Shaping a minibinder for an Acinetobacter hydrolase

The target, an SGNH/GDSL hydrolase family protein from Acinetobacter baumannii (possibly a single domain): GKATLNDLDRTLTLEAARWAFWTLKKNFPNAVCFYANPLQRASADSTELAPLVDGLSKMALRYGFTLIDQHHECGIIRDLETGSQHLYLTDGLHPNTAGRILQANYIVSKVVSRMTF

The starting design, a 71-residue minibinder: NFKKEFNDYQNRQAEDIYNELKKQGYDKKAKKFKKQYKRFMRRFGGLDFSDDDYETLYKALNFSLPEYRNQ

Here is the predicted structure of the unmutated complex.
């Protein structure tokens, strides 16, 4: 089948991300750096998002970033946000109050885990 | 102009993390996080990045999902 424009865009995005992660670690080799990947969302193109999220997340890990894996670990899943069901995403994209609590708890737990002082 | 976009995005994320640390009772960690973030941004802003470099940084760190902005 014919390759889509999304396939080309993913390649260019991954190379830009590699440069960005390398540049941050090159200039701040002793810093703890975080990369937060995107939430799942209800839109029809959400299933096409996963390969890009996976590639970006692996790139961040390659360069020593601490991954805040919102896409997989915060508890917001597309299957609960499609149709008329909007458990955590008001419009299938933006977190409501309950969704913001899930995100915040997850993000804080990851940040605190790297603060050993 | 991408310097502004990058800085605004990073500052918003850092403010959200700071506020949530305080809300959850991590007052010492919140203060240290804020101090370390301010130091990072000052040192980062002193690097000789072009506007094209900032465009790449902003798009790579906020790429493909530009409408996601809130936590």
């Amino acid at each position: 089948g014919k390759a889509t424009l999304n396939d080309l865009d993913r390649t260019l995005t991954l190379e830009a991300a590699r440069w960005a992660f390398w540049t941050l670690k090159k200039n701040f080799p002793n810093a703890v750096c975080f990369y937060a990947n995107p939430l799942q969302r209800a839109s029809a193109d959400s299933t096409e998002l996963a390969p890009l999220v996976d590639g970006l997340s692996k790139m961040a890990l390659r360069y020593g970033f601490t991954l805040i894996d919102q896409h997989h670990e915060c508890g917001i899943i597309r299957d609960l946000e499609t149709g008329s069901q909007h458990l955590y995403l008001t419009d299938g994209l933006h977190p409501n109050t309950a969704g913001r609590i899930l995100q915040a708890n997850y993000i804080v737990s990851k940040v605190v885990s790297r603060m050993t002082f | 102009n991408f310097k502004k976009e990058f800085n605004d995005y990073q500052n918003r994320q850092a403010e959200d993390i700071y506020n949530e640390l305080k809300k959850q009772g991590y007052d010492k960690k919140a203060k240290k996080f804020k101090k370390q973030y301010k130091r990072f941004m000052r040192r980062f802003g002193g690097l000789d990045f072009s506007d094209d470099d900032y465009e790449t940084l902003y798009k790579a760190l906020n790429f493909s999902l530009p409408e996601y902005r809130n936590q």

The site is largely hydrophobic. It spans a target helix bearing Trp19, Phe21 and Leu24, the loop holding Phe28, a strand from Val32 to Ala36, and another helix bearing Ile107, Val108 and Val111. All structures and binding outcomes here are computed, and none is measured in an experiment. Each variant is built on the running best and compared with it.

What does tyrosine in place of Ile17 do in the binder's first helix? Prediction: binding is greatly reduced. Ile17 rests against the target's Ile107 and Val111, while the variant cannot be placed reliably at all. A large ring with a polar tip probably fits this spot poorly.

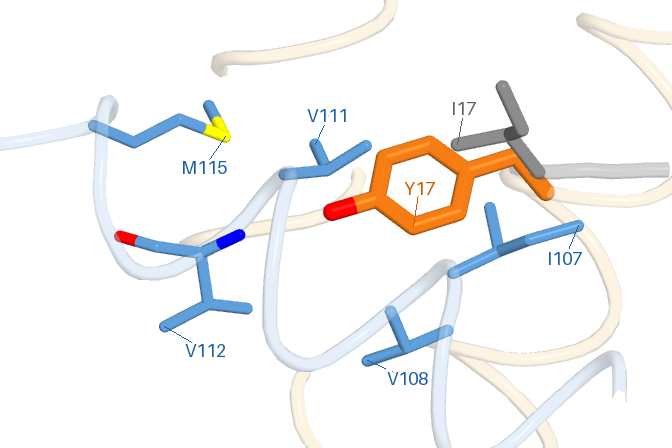
Tyrosine (orange) in place of Ile17 (gray), overlaid on the earlier pose, with target residues (blue) including Ile107 and Val111. Here and below, any dashes link polar atoms that lie close in one sampled model; the discussion ignores those that don't recur across predictions.

How does phenylalanine in place of Leu57, in the third helix, fare? Prediction: affinity is higher. Leucine covers the target's Trp19 and Ala20; as the pose shifts, phenylalanine keeps both and reaches Thr23 and Leu24. The ring seems to bury more of this helix face. This variant becomes the running best.

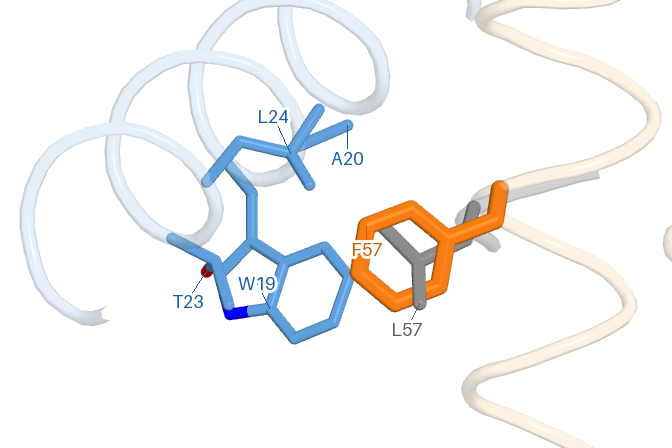
Phenylalanine in place of Leu57, with target Trp19, Ala20, Thr23 and Leu24.

What about alanine in place of Arg69, near the binder's end? Prediction: binding is essentially unchanged. Contact with target Ala31 fades and a backbone hydrogen bond to Val32 disappears. Binder Asp16 gains a salt bridge to target Arg100, which may compensate. Arg69 stays.

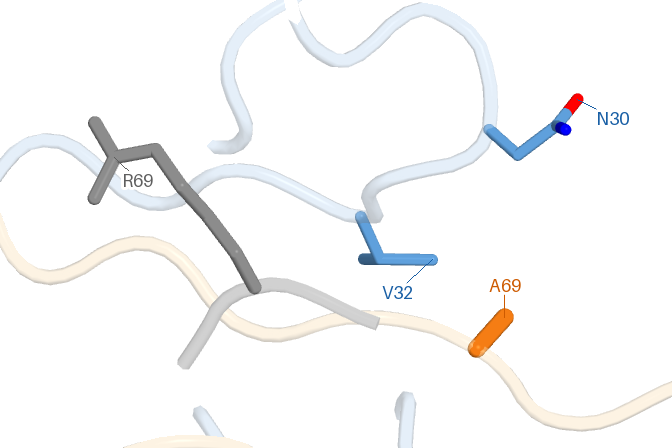
Alanine in place of Arg69, the old binder overlaid on the new pose, with target Asn30 and Val32.

Does aspartate in place of Lys28, in the second helix, matter? Prediction: affinity holds about level. Either side chain only grazes target Phe117, so reversing the charge probably has little to act on. Lys28 stays.

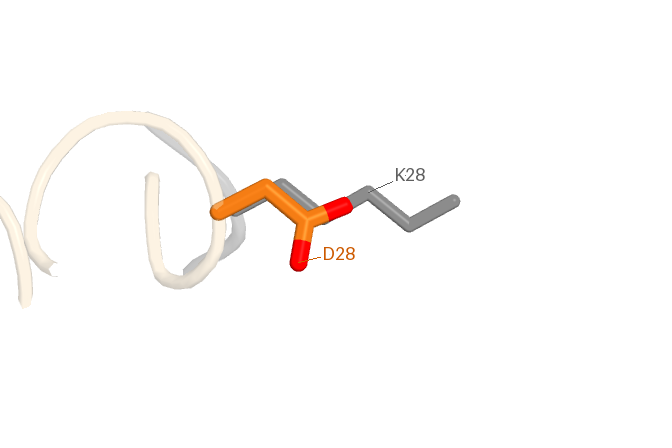
Aspartate in place of Lys28, with no target residue near enough to draw.

And isoleucine in place of Phe57? Prediction: binding is reduced. Isoleucine retains target Trp19 but lets go of Ala20, Thr23 and Leu24. Being hydrophobic is apparently not enough without reach, and Phe57 remains.

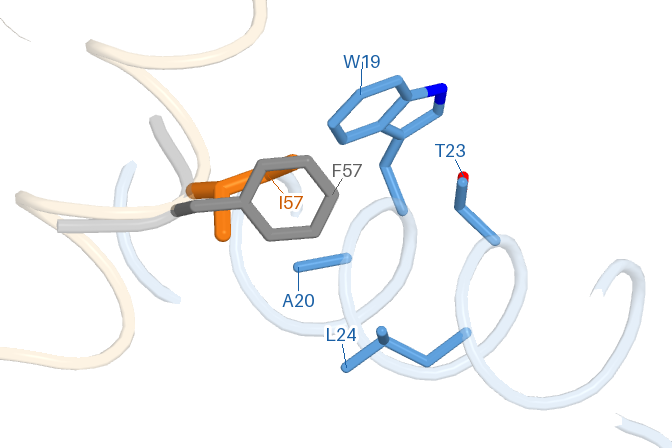
Isoleucine in place of Phe57, with target Trp19, Ala20, Thr23 and Leu24.

What follows from tryptophan in place of both Thr56 and Phe57, with tyrosine in place of Phe63? Prediction: the calculation strongly disfavors the set. The pose moves, and positions 56 and 57 both leave target Trp19, while Tyr63 trades target Leu56 for Leu5. Neighboring tryptophans may be too bulky, though no substitution can be blamed individually. None is kept.

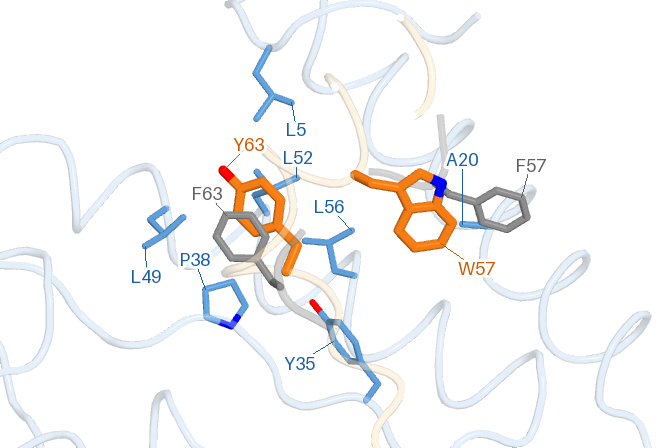
Tyrosine in place of Phe63 and tryptophan in place of Phe57, with target residues including Leu5, Ala20 and Pro38.

How about tyrosine in place of Phe40 and valine in place of Ala60? Prediction: binding is improved. Tyr40 keeps target Phe28 but loses Leu24, and Val60 meets the same Ala16 and Ala17 as before. Valine may fill the space over those small target residues better, and binder Asp16 gains a salt bridge to Arg100, but the credit cannot be divided. Both substitutions carry forward.

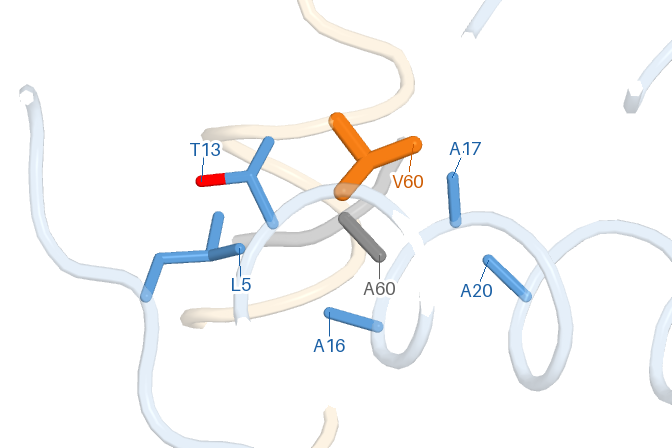
Valine in place of Ala60, with target residues including Ala16, Ala17 and Ala20.

What comes of alanine in place of Leu47, isoleucine in place of Phe49 and proline in place of Ser64? Prediction: affinity is far lower. The pose shifts and all three positions disengage, giving up target Asn27, Phe28, Thr23 and Tyr35. Smaller side chains offer less surface, and proline suits strands poorly; either could contribute. The set is dropped.

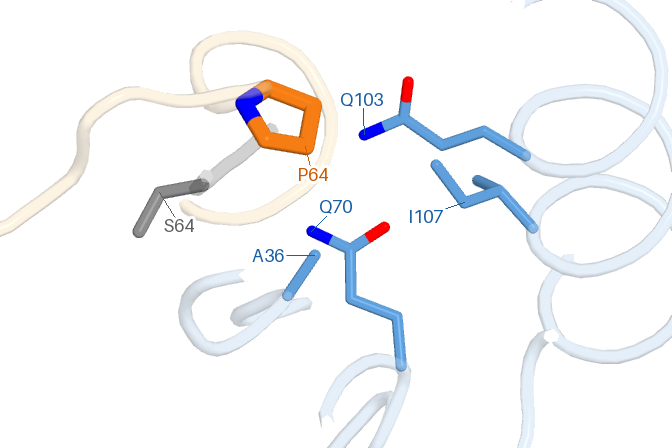
Proline in place of Ser64, the old binder overlaid on the new pose, with target Ala36, Gln70, Gln103 and Ile107.

Do arginine in place of Leu65 and methionine in place of Glu67 change things? Prediction: binding stays much the same. Neither original residue is firmly engaged, and the replacements merely brush target Pro38 and Gln103. Neither is adopted.

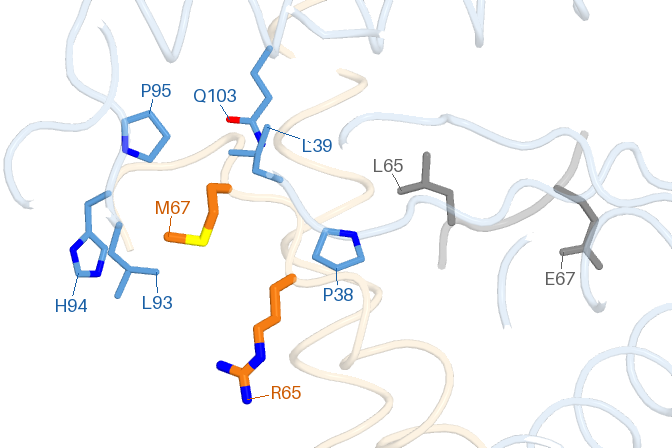
Arginine in place of Leu65 and methionine in place of Glu67, the old binder overlaid on the new pose, with target residues including Pro38 and Gln103.

What does proline in place of Glu67 do? Prediction: the calculation favors it. Glutamate only skims target Phe34, whereas proline settles against Phe28, Ala31 and Cys33. Binder Leu65 also engages target Phe34 and Val111. Proline's rigid ring may steady this loop in a way flexible glutamate and methionine cannot. It joins the running best.

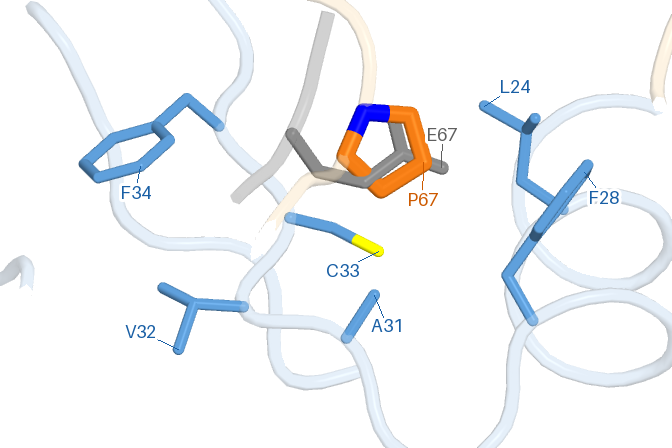
Proline in place of Glu67, with target residues including Phe28, Ala31 and Cys33.

Next door, how does aspartate in place of Tyr68 fare? Prediction: binding is sharply reduced. Tyr68 lies against target Met115 and Phe117 and makes a backbone hydrogen bond with Val32. Aspartate loses all of this, plausibly because a short, charged group cannot stand in for a ring on a nonpolar surface. Tyr68 stays.

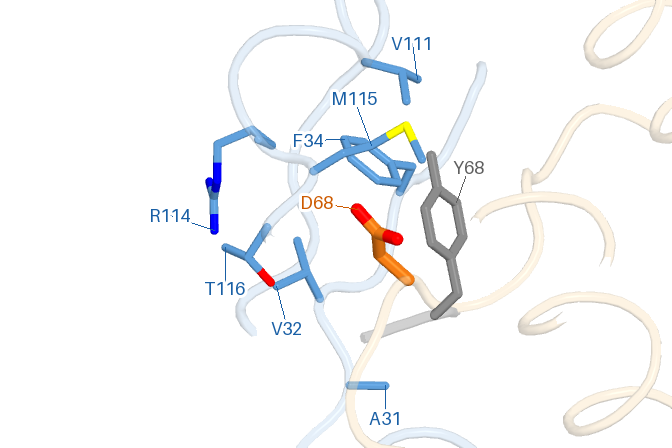
Aspartate in place of Tyr68, with target residues including Val32, Met115 and Thr116.

What about methionine in place of Leu21, in the first helix? Prediction: affinity is about the same. Methionine extends from target Val108 to Val111 and Val112, yet the added contact brings no clear gain, for reasons the contacts leave open. Leu21 is retained.

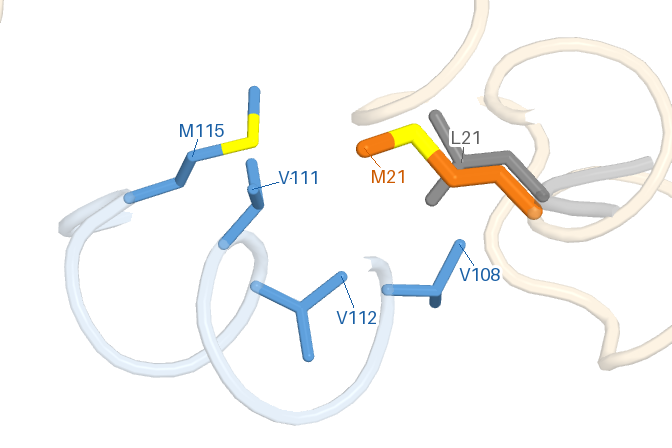
Methionine in place of Leu21, with target Val108, Val111, Val112 and Met115.

What happens with aspartate in place of Gly45, asparagine in place of Leu61 and threonine in place of Asn62? Prediction: binding is improved. In a shifted pose, previously idle position 62 takes over target Phe21 and Leu24 from Leu61 and adds Tyr35 and Phe65. Asn61 forms a backbone hydrogen bond with target Ala36, while position 45 stays clear of the target. Threonine favors strands, so it may help seat this segment, though it is not tested alone. Binder Tyr68, meanwhile, leaves target Met115. All three substitutions are kept.

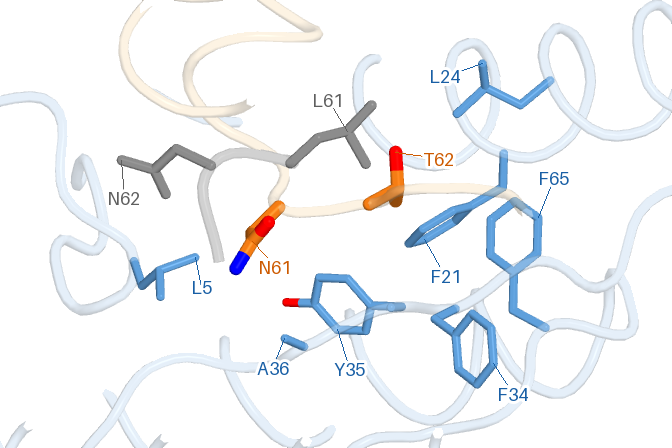
Asparagine in place of Leu61 and threonine in place of Asn62, with target residues including Phe21, Tyr35 and Ala36.

How do methionine in place of Asp16, alanine in place of Ser64 and aspartate in place of Tyr68 fare together? Prediction: affinity is higher. Met16 exchanges a salt bridge with target Arg100 for nonpolar contact with Ala104 and Ile107, and position 64 moves from target Cys33 to Phe28. Either could help. Tyr68 is already off the interface, which probably explains why aspartate is now tolerated. This becomes the running best.

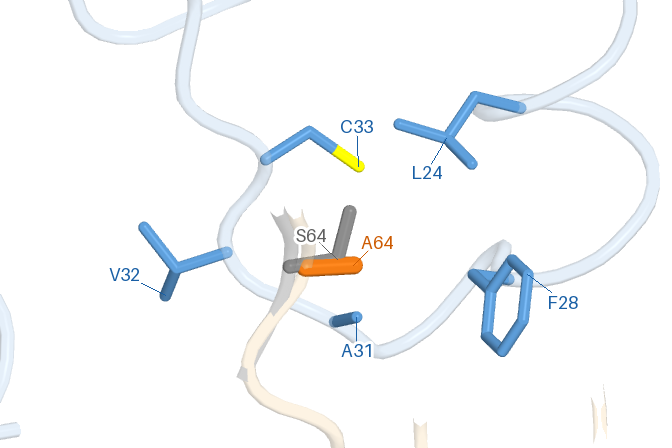
Alanine in place of Ser64, with target residues including Phe28 and Cys33.

What of alanine in place of Ile17, glutamate in place of Phe63 and lysine in place of Leu65? Prediction: binding is heavily disfavored. No dependable pose emerges. Ile17 touches target Ile107, while Phe63 and Leu65 pair with the target strand and cover Phe34. Shrinking the first and charging the others probably strips out too much hydrophobic contact, though their shares are unknown. The set is discarded.

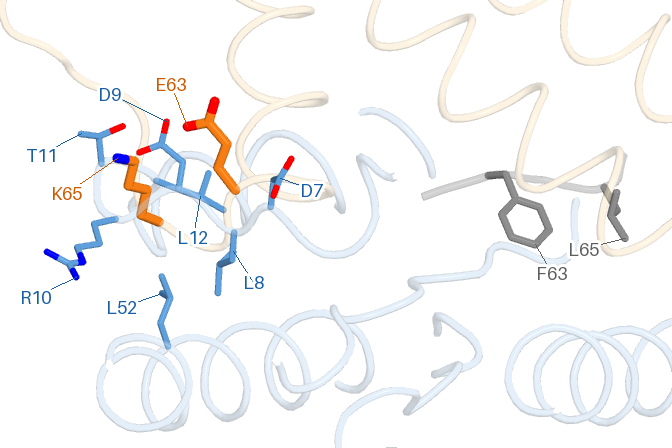
Glutamate in place of Phe63 and lysine in place of Leu65, overlaid on the earlier pose, with target residues including Asp9, Arg10 and Leu12.

And methionine in place of Leu65, with arginine in place of Gln71? Prediction: binding is effectively unchanged. Met65 preserves the backbone bond to target Val32 and the contact with Phe34, adding Val111, Arg114 and Met115. Binder Phe33 loses target Val111, perhaps offsetting this, and position 71 remains unengaged. Neither is kept.

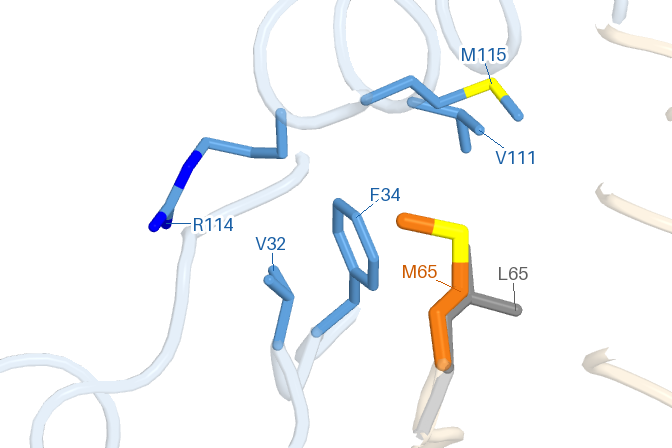
Methionine in place of Leu65, with target Val32, Phe34, Val111, Arg114 and Met115.

The best design overall is the one that gains Met16, Ala64 and Asp68, with a confidently modelled interface and far better predicted binding than the start: NFKKEFNDYQNRQAEMIYNELKKQGYDKKAKKFKKQYKRYMRRFDGLDFSDDDYETFYKVNTFALPPDRNQ

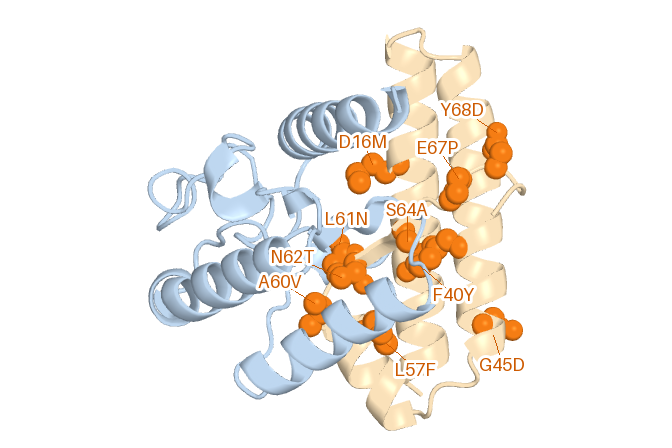
The final complex, target pale blue and binder pale orange, with side chains that differ from the start as orange spheres.

The predictions favor a binder that covers both hydrophobic target helices and pairs with the target strand. Against the target's Trp19 helix, they prefer phenylalanine at binder position 57, with compact Val60 nearby. Against the target's Ala104 to Val111 face, the best design presents nonpolar Met16, Ile17 and Leu21, while binder Tyr40 and Phe44 cover target Phe28.

Along the target strand, the favored arrangement has backbone hydrogen bonds from binder positions 61, 63 and 65, threonine at 62, phenylalanine at 63, leucine or methionine at 65, and proline just beyond at 67.

The calculations advise against tyrosine at binder position 17, isoleucine at 57, and aspartate at 68 while that position covers nonpolar surface. More tentatively, since these come in groups, they disfavor paired tryptophans at 56 and 57, smaller residues at 17, 47 and 49, proline at 64, and charges at 63 and 65 once the strand is paired.